# Substitution by substitution: a nanobody against a clostridial cupin domain

The target is a cupin type-2 domain-containing protein from Clostridia, and the binder is a nanobody.

Target sequence: MGIKILHVDRDYVRIPLVPGGDARAVVWPGMGGKNASLHYVVMKPGQENVPHVHKMSEDIIYVIQGQGVAVDLDQGTEHPFTKGSVIYVPPGIQHTVKATGTEDYIVVGTLAPADTEMYLKAGIKW

Starting nanobody sequence: QVQLQESGGGLVQAGGSLRLSCAASGSISSFNYVGWYRQAPGKQREFVAISWSDTLVYAGSVKGRFTISRDNAKNTVYLQMNSLEPEDTAVYYCNVLNTEGEYWGQGTQVTVSA

In silico complex, binder last:
Amino acid sequence: MGIKILHVDRDYVRIPLVPGGDARAVVWPGMGGKNASLHYVVMKPGQENVPHVHKMSEDIIYVIQGQGVAVDLDQGTEHPFTKGSVIYVPPGIQHTVKATGTEDYIVVGTLAPADTEMYLKAGIKW
Amino acid sequence: QVQLQESGGGLVQAGGSLRLSCAASGSISSFNYVGWYRQAPGKQREFVAISWSDTLVYAGSVKGRFTISRDNAKNTVYLQMNSLEPEDTAVYYCNVLNTEGEYWGQGTQVTVSA
């Protein structure tokens, strides 16, 4: 497999992780991404993703636009973020993200390694 | 499309219990994510309990008091709510997700009086 140029609006599978929002897997096992995945996520103000956990993967999220809070559901703590923030979630932490403010929340997130079970549990086959 | 109908809400005294039901018009085994959310007046909708495959996640405010479950044979999702507090007063919504779509019920009112 050589160099691939992908686009978030063209080359993705949708993952049902954001009620009312949009989560797109762009680099993921189905296209050959093994050691990491990359997701493009849009949430409107007031939206929250499905609370979840990645047992074996670090979750690294760069905030392109918007603001909100990352919620550590194990400790019961809230961690605010804004444009330019990087949210780091260690493996095994149950968490959610809430979009706040008035702008759409737009991020690029990566899981290292790719969380293959997430796609299988979502009913995605490849 | 799949339709979801919640039931079991009502008025209950603090410390009481309620069991919410969410009946689906189709098979819930096709949904990888099932859950309960709630919205109190003037607040944003918040998650209560999520069943994601073999993983259960609860909001901290309800952990130990609420239990999500499902009965695939009856195409029904449940929320058992024990030790209810006035702060649990809200409209409770059933939510299911799969790769084809996102489905919400109409909601059921739960009111907990002191």

Every structure and every binding outcome below was computed; none of it was measured in an assay. Residue numbers simply count along each chain as shown, so they are not a standard antibody scheme.

## Y33T/S53I

The starting design was the first lead. This design changed two binder residues: Tyr33 in CDR1, which packed against the target's Val50, and Ser53 in CDR2, which rested on the target's Lys121.

With Y33T/S53I, the binder's predicted hold on the target loosened, so the starting design remained the current lead. Neither new side chain was placed reliably enough in the model to read its contacts. Thr33 is smaller than tyrosine and has no aromatic ring, which may have cost packing near Val50, but the pair can't be separated.

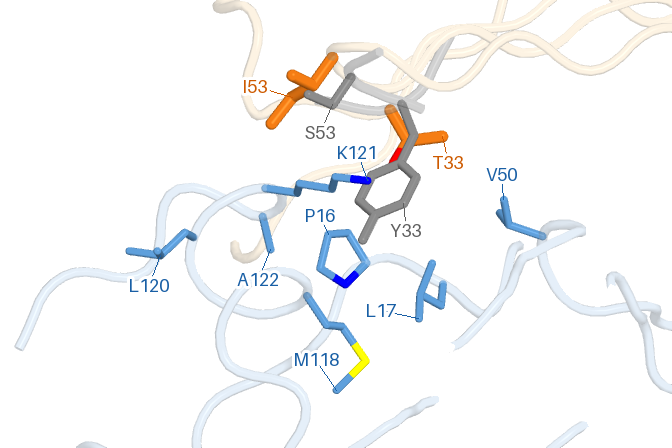
Close-up of Y33T/S53I with the old side chains in gray, the new ones in orange and the target's residues in blue, including Val50 and Lys121. Only one of the repeated predictions is pictured each time, with dashes for its possible hydrogen bonds; the text counts only contacts that most of the models share.

## Y33V

This was a single substitution at the same CDR1 position, where the lead's Tyr33 packed on the target's Val50.

Within the binder, the Y33V change increased the predicted affinity for the target, and Val33 was carried forward. It packed on the target's Pro16 as well as Val50. Nearby, the binder's Phe31 picked up Ala122 and Gly123, and Trp52 gained a hydrogen bond to the backbone of Lys121, while a few other contacts dropped out. A compact, apolar side chain probably suits this greasy patch.

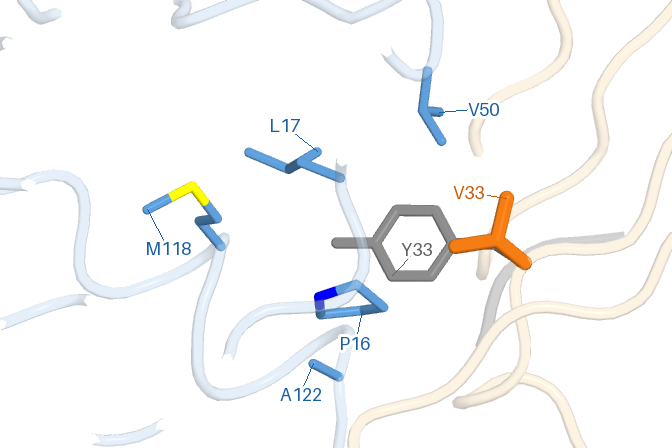
Close-up of Y33V beside the target's Pro16, Leu17, Val50, Met118 and Ala122.

## T55A/L97M

Two loops changed at once. In CDR2, Thr55 hydrogen-bonded to the target's Lys121. In CDR3, Leu97 packed on the target's Pro16, Leu17 and Pro19.

Judged against the current lead, T55A/L97M was predicted to confer improved binding, and both substitutions were kept. Ala55 had no steady target contact, so the hydrogen bond was gone. Met97 still covered Pro16 and Pro19. Methionine is apolar and flexible, which may fit a surface of prolines, but nothing here shows which substitution brought the gain.

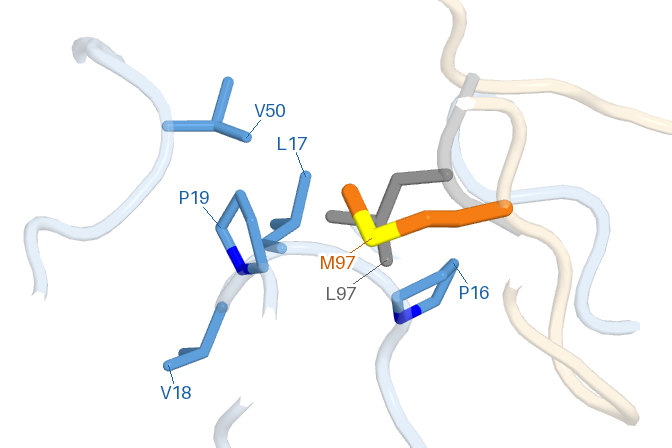
Close-up of L97M against the target's Pro16, Leu17, Val18, Pro19 and Val50.

## E102D

Glu102, in CDR3, packed on the target's Pro19 and hydrogen-bonded to the backbone of Gly20. This substitution kept the acid but shortened the side chain.

For E102D, predicted binding to the target held steady, and the current lead kept its glutamate. Asp102 made the same two contacts. The likely reading is that an acidic group matters more here than its exact reach.

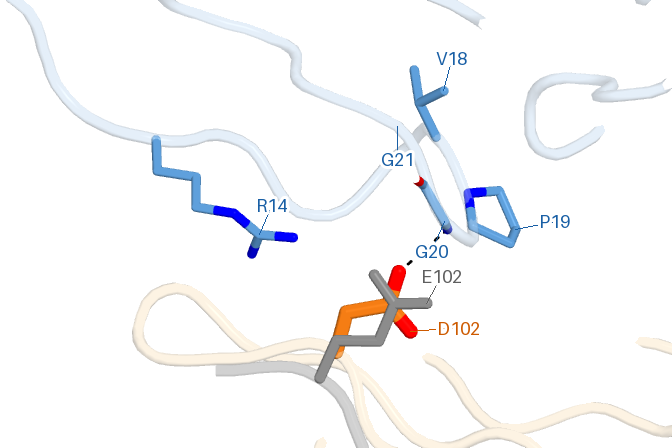
Close-up of E102D near the target's Arg14, Val18, Pro19, Gly20 and Gly21.

## N32L/S53P

This design paired a CDR1 substitution with one in CDR2. In the lead, Asn32 packed on the target's Ala122 and Ser53 on its Lys121.

With N32L/S53P, the predicted grip on the target loosened, and the lead was left unchanged. Yet the contacts looked no poorer: Leu32 reached Pro16 as well as Ala122, Pro53 stayed on Lys121, and the binder's Trp52 gained contacts with Val50 and the backbone of Pro51. The contacts don't explain the drop.

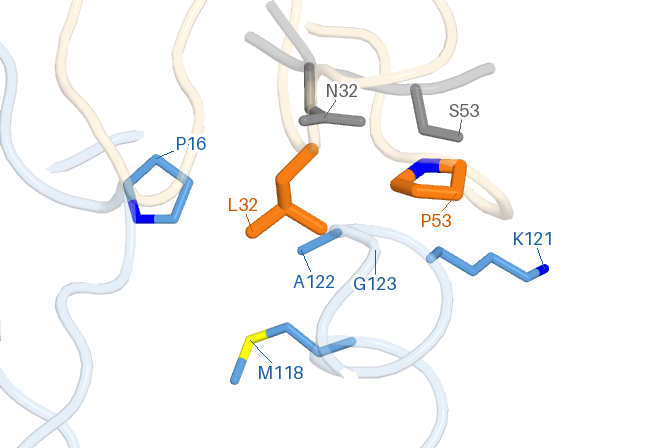
Close-up of N32L/S53P around the target's Pro16, Met118, Lys121, Ala122 and Gly123.

## V57S

Val57 sits in CDR2, where it packed on the target's Pro51. The substitution swapped an apolar side chain for a small polar one.

Within the binder, the V57S change decreased the predicted affinity for the target, so Val57 stayed in the lead. Ser57 still touched Pro51, but the binder's Gln44 lost its contact with Gly46. Serine offers less apolar surface to a proline, and in this background it made no hydrogen bond to the target in return. That may be the cost.

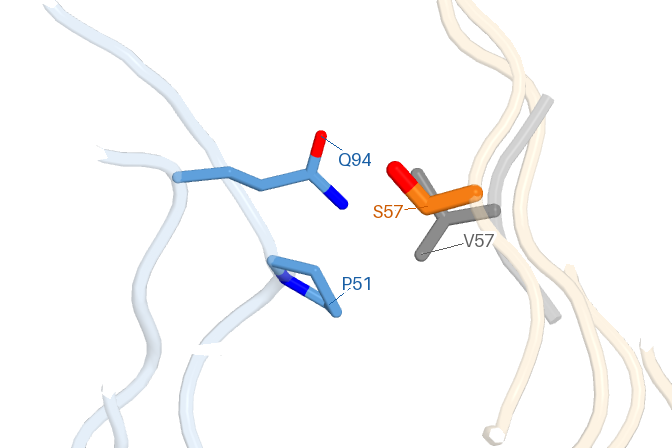
Close-up of V57S with the target's Pro51 and Gln94.

## N32Y/T99M

Both substitutions brought in larger side chains. In the lead, Asn32 of CDR1 packed on the target's Ala122, and Thr99 of CDR3 packed on Ile124.

Judged against the current lead, N32Y/T99M was predicted to confer diminished binding, and neither change was kept. Tyr32 spread over Pro16, Lys121 and Ala122, and Met99 over Arg14, Pro16 and Ile124. But the binder shifted its pose, and Tyr37 and Trp104 both let go of Pro19. The added bulk perhaps won local contacts at the expense of the framework's footing.

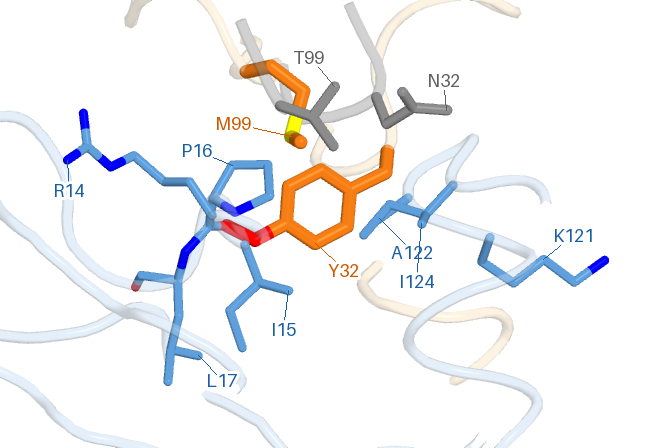
Close-up of N32Y/T99M showing the target's Arg14, Pro16, Lys121, Ala122 and Ile124 among its neighbors.

## W52D/T99I

In the lead, Trp52 of CDR2 packed on the target's Leu17, His52, Met118 and Lys121, while Thr99 of CDR3 packed on Ile124. The first substitution put a short acid in place of a large aromatic side chain, and the second put in a branched apolar one.

For W52D/T99I, predicted binding to the target was far lower, and the lead stood. Asp52 kept no steady target contact, whereas Ile99 still packed on Ile124. Losing the tryptophan's broad apolar surface is a plausible cause, though T99I came along with it.

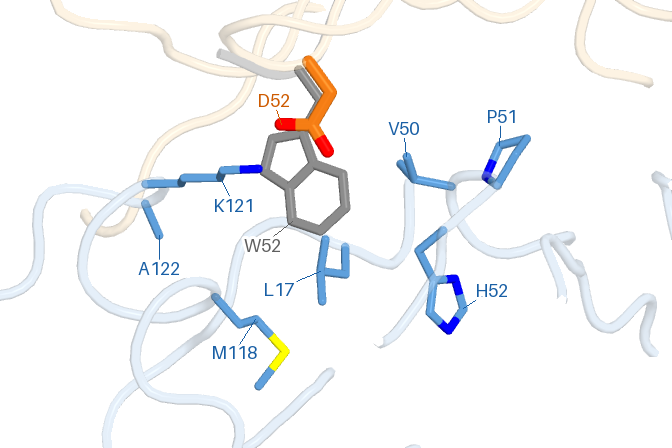
Close-up of W52D and the target residues around it, including Leu17, His52, Met118 and Lys121.

## V33A/S53R

The lead's Val33 now made only light contact with the target's Pro16, Leu17 and Val50. Ser53 packed on Lys121. This design trimmed the first side chain and put a long, positively charged one at the second position.

With V33A/S53R, the predicted hold on the target loosened greatly, and both original residues were retained. The model placed neither new side chain with any certainty. Arginine near the target's Lys121 would bring like charges together, a likely penalty, but the smaller Ala33 may have contributed too.

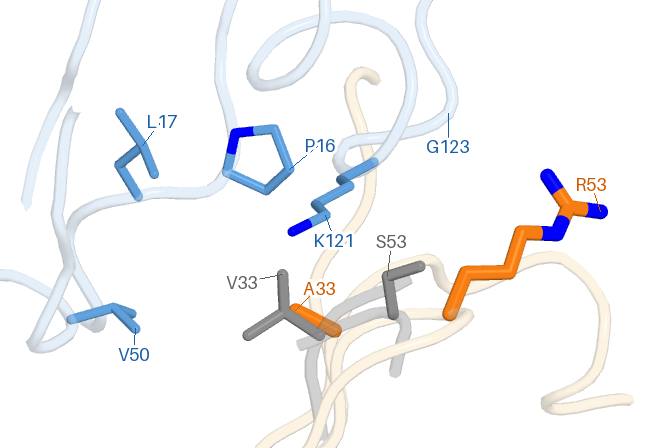
Close-up of V33A/S53R near the target's Pro16, Leu17, Val50, Lys121 and Gly123.

## I50V

Ile50, in CDR2, packed on the target's Val50. The substitution removed a little bulk and kept the side chain branched and apolar.

Within the binder, the I50V change did not alter the predicted affinity for the target, and the lead kept Ile50. The new valine packed on the target's Val50 and Pro51. Trp52 exchanged its Met118 contact for others at Val50 and the backbone of Pro51. The two side chains are alike enough that a neutral result is unsurprising.

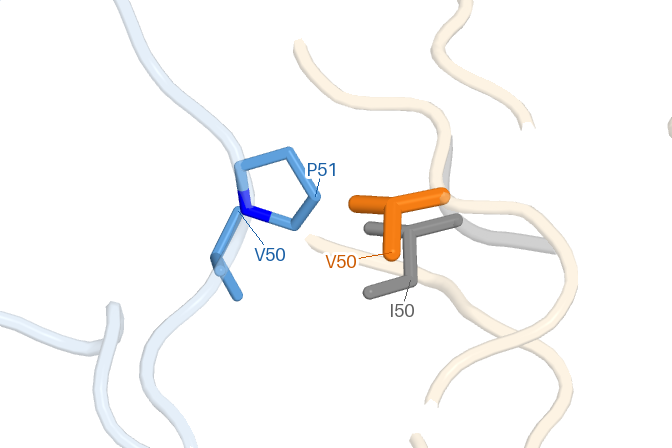
Close-up of I50V with the target's Val50 and Pro51.

## N32Y/S53G

Here N32Y returned with a different partner. Asn32 packed on the target's Ala122 and Ser53 on its Lys121, as before.

Judged against the current lead, N32Y/S53G was predicted to confer no real change in binding, and the lead was not replaced. Tyr32 packed on Ala122 and Gly123, while Gly53 only grazed Lys121. Glycine has no side chain to offer, so the weaker touch makes sense. Whether the two substitutions were each neutral or offset one another can't be told.

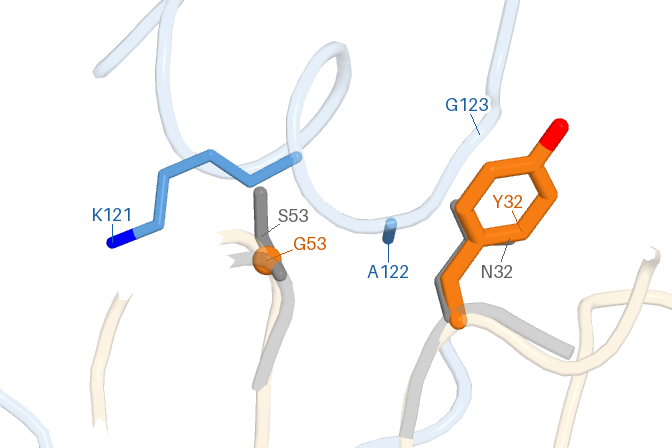
Close-up of N32Y/S53G beside the target's Lys121, Ala122 and Gly123.

## W52F/V57A

Both substitutions were in CDR2. Trp52 packed on the target's Leu17, His52, Met118 and Lys121, and Val57 on Pro51. Each was replaced by a smaller apolar residue.

For W52F/V57A, predicted binding to the target was far lower, so neither was adopted. Phe52 nonetheless packed on Leu17, Val50, Lys121 and Ala122, and Ala57 remained on Pro51. The binder's Gln44 lost Gly46. These modest changes don't account for so large a drop, and the pair leaves its source open.

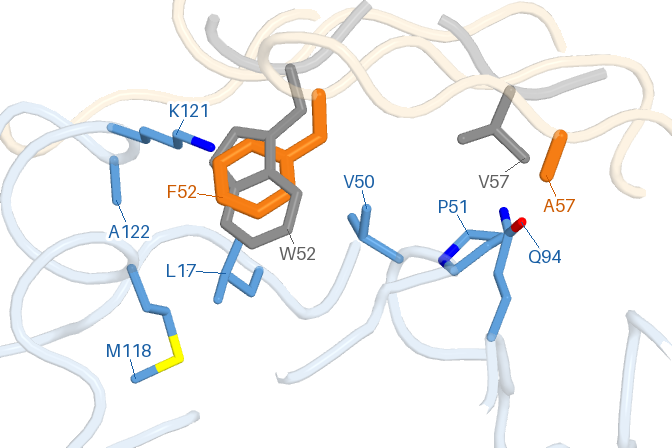
Close-up of W52F/V57A among the target's Leu17, Val50, Pro51, Met118 and Lys121.

## V33I/I50D

Val33 lightly touched the target's Pro16, Leu17 and Val50, and Ile50 packed on Val50. This design enlarged the first side chain slightly and made the second acidic.

With V33I/I50D, the predicted hold on the target became much looser, and the lead carried on unchanged. Neither new residue had a dependable position in the model. A charged aspartate in an apolar spot is the likelier problem, since I50V had been tolerated, but V33I was never tested alone.

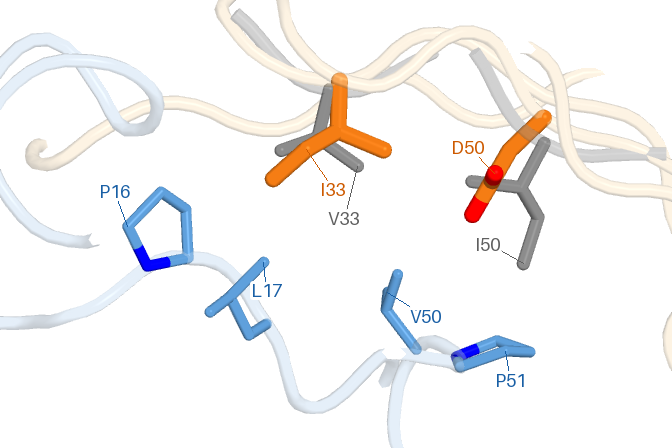
Close-up of V33I/I50D, laid onto the earlier design's pose, with the target's Pro16, Leu17, Val50 and Pro51.

## A55D/G101K

Neither Ala55 in CDR2 nor Gly101 in CDR3 had a steady contact with the target. The substitutions introduced one negative and one positive charge.

Within the binder, the A55D/G101K change increased the predicted affinity for the target, and both residues joined the lead. Asp55 formed a salt bridge with the target's Lys121, despite sitting close to the like-charged Glu117. Lys101 still touched nothing steadily. Opposite charges at position 55 and Lys121 offer a natural explanation, though the lysine's share is unknown.

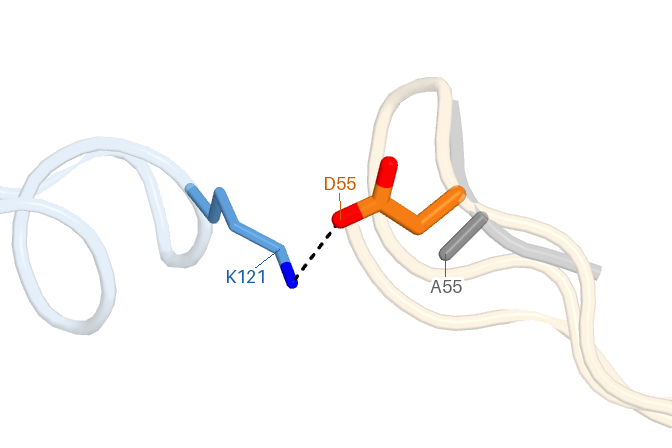
Close-up of A55D with the target's Lys121.

## W52L

In the new lead, Trp52 packed on the target's Ile15, Leu17, Val50, Met118 and Lys121, and hydrogen-bonded to the backbone of Lys121. This time it was changed alone, to a smaller, non-aromatic residue.

Judged against the current lead, W52L was predicted to leave binding about the same, and Trp52 was kept. Leu52 held on to only Leu17 and Lys121, while the binder's Ile50 gained Val50. An apolar side chain may be enough here, even without the aromatic ring.

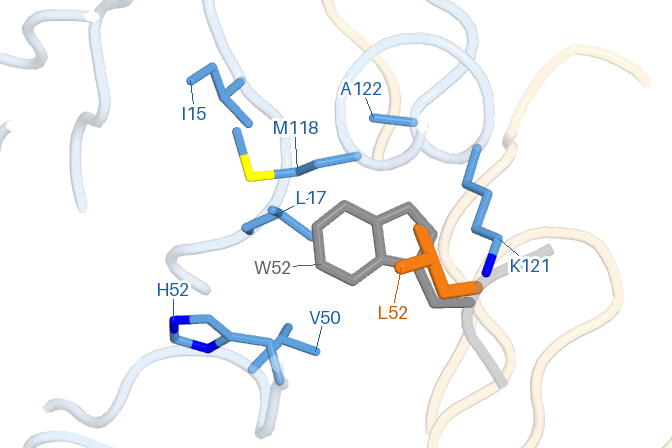
Close-up of W52L around the target's Ile15, Leu17, Val50, Met118 and Lys121.

## N98L/T99I

These neighbors lie in CDR3. Asn98 only brushed the target's Pro16, and Thr99 packed on Ile124. Both polar residues became apolar.

For N98L/T99I, predicted binding to the target was far lower, and the lead was kept. The binder's backbone at both positions hydrogen-bonded to Arg14, and Ile99 stayed on Ile124. Elsewhere, Val33 lost Pro16 and Trp52 lost Val50. Those losses seem too small to explain the result fully.

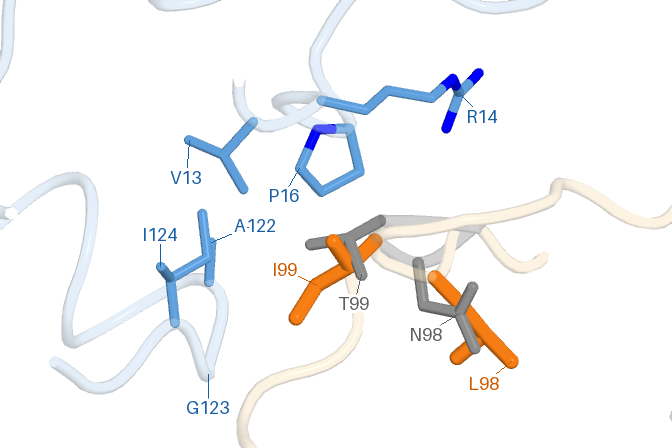
Close-up of N98L/T99I near the target's Arg14, Pro16, Gly123 and Ile124.

## S53A/V57S

V57S came back, now in the background with Asp55 and Lys101 and alongside S53A. Ser53 packed on the target's Lys121, and Val57 on its Pro51 and Gln94.

With S53A/V57S, the predicted hold on the target tightened, and both substitutions were carried forward. Ala53 still packed on Lys121. Ser57 kept Pro51 and hydrogen-bonded to Gln94, a contact absent when V57S was tried earlier. That polar match may have helped, but the background and the partner had both changed.

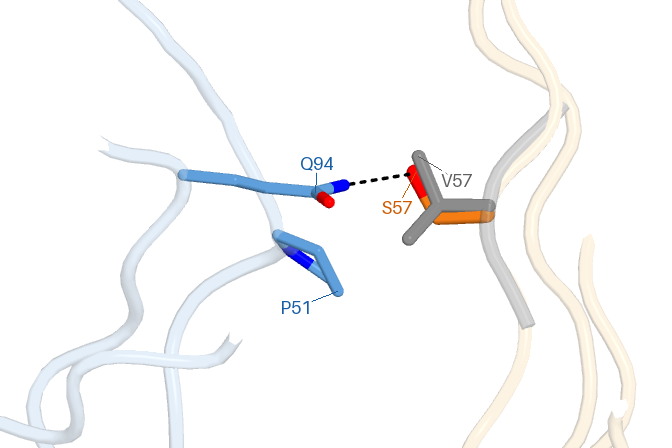
Close-up of V57S with the target's Pro51 and Gln94.

## The final design

The last lead was the best overall, with predicted binding far better than the start. It carried Y33V, S53A, T55D (by way of alanine), V57S, L97M and G101K.

Final nanobody sequence: QVQLQESGGGLVQAGGSLRLSCAASGSISSFNVVGWYRQAPGKQREFVAISWADDLSYAGSVKGRFTISRDNAKNTVYLQMNSLEPEDTAVYYCNVMNTEKEYWGQGTQVTVSA

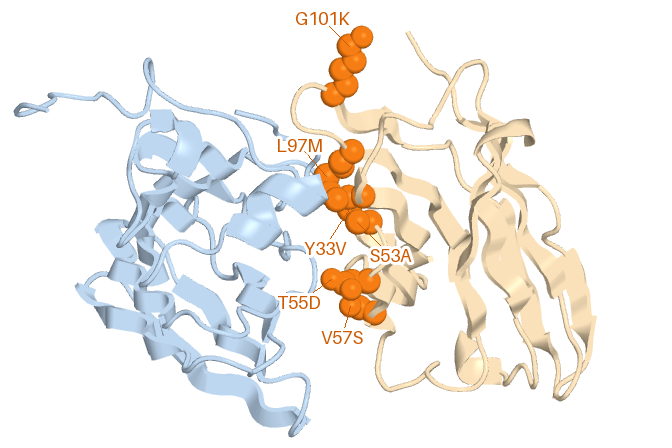
The whole final complex, with the target in pale blue, the binder in pale orange and the side chains that differ from the start as orange spheres.

## What this target wants from a binder

The predictions favor an apolar core with a few well-placed polar contacts. Position 33 did best as valine; threonine, alanine and isoleucine all appeared in weaker designs, though each had a partner. Position 50 accepted isoleucine or valine, and an acid there is best avoided. Position 52 faces Leu17, Val50, Met118 and Lys121 of the target. Tryptophan or leucine served, while aspartate and phenylalanine fared badly in paired designs.

In CDR3, an apolar residue at 97 suits Pro16 and Pro19, and an acid at 102 suits Pro19 and the backbone of Gly20. Tyr37 and Trp104 also rest on Pro19, so substitutions that shift the pose are a risk. Keeping Thr99 looks prudent: every design that replaced it was predicted to be weaker, always with another change present.

Around the target's Lys121, an acid at 55 is favored and a positive charge at 53 looks unwise. Small residues at 53 were accepted in some pairings. Position 32 gave no clear rule, since tyrosine's outcome varied with its partner. Position 57 depends on context: serine was weaker alone in one background, but part of a gain in another, where it reached Gln94.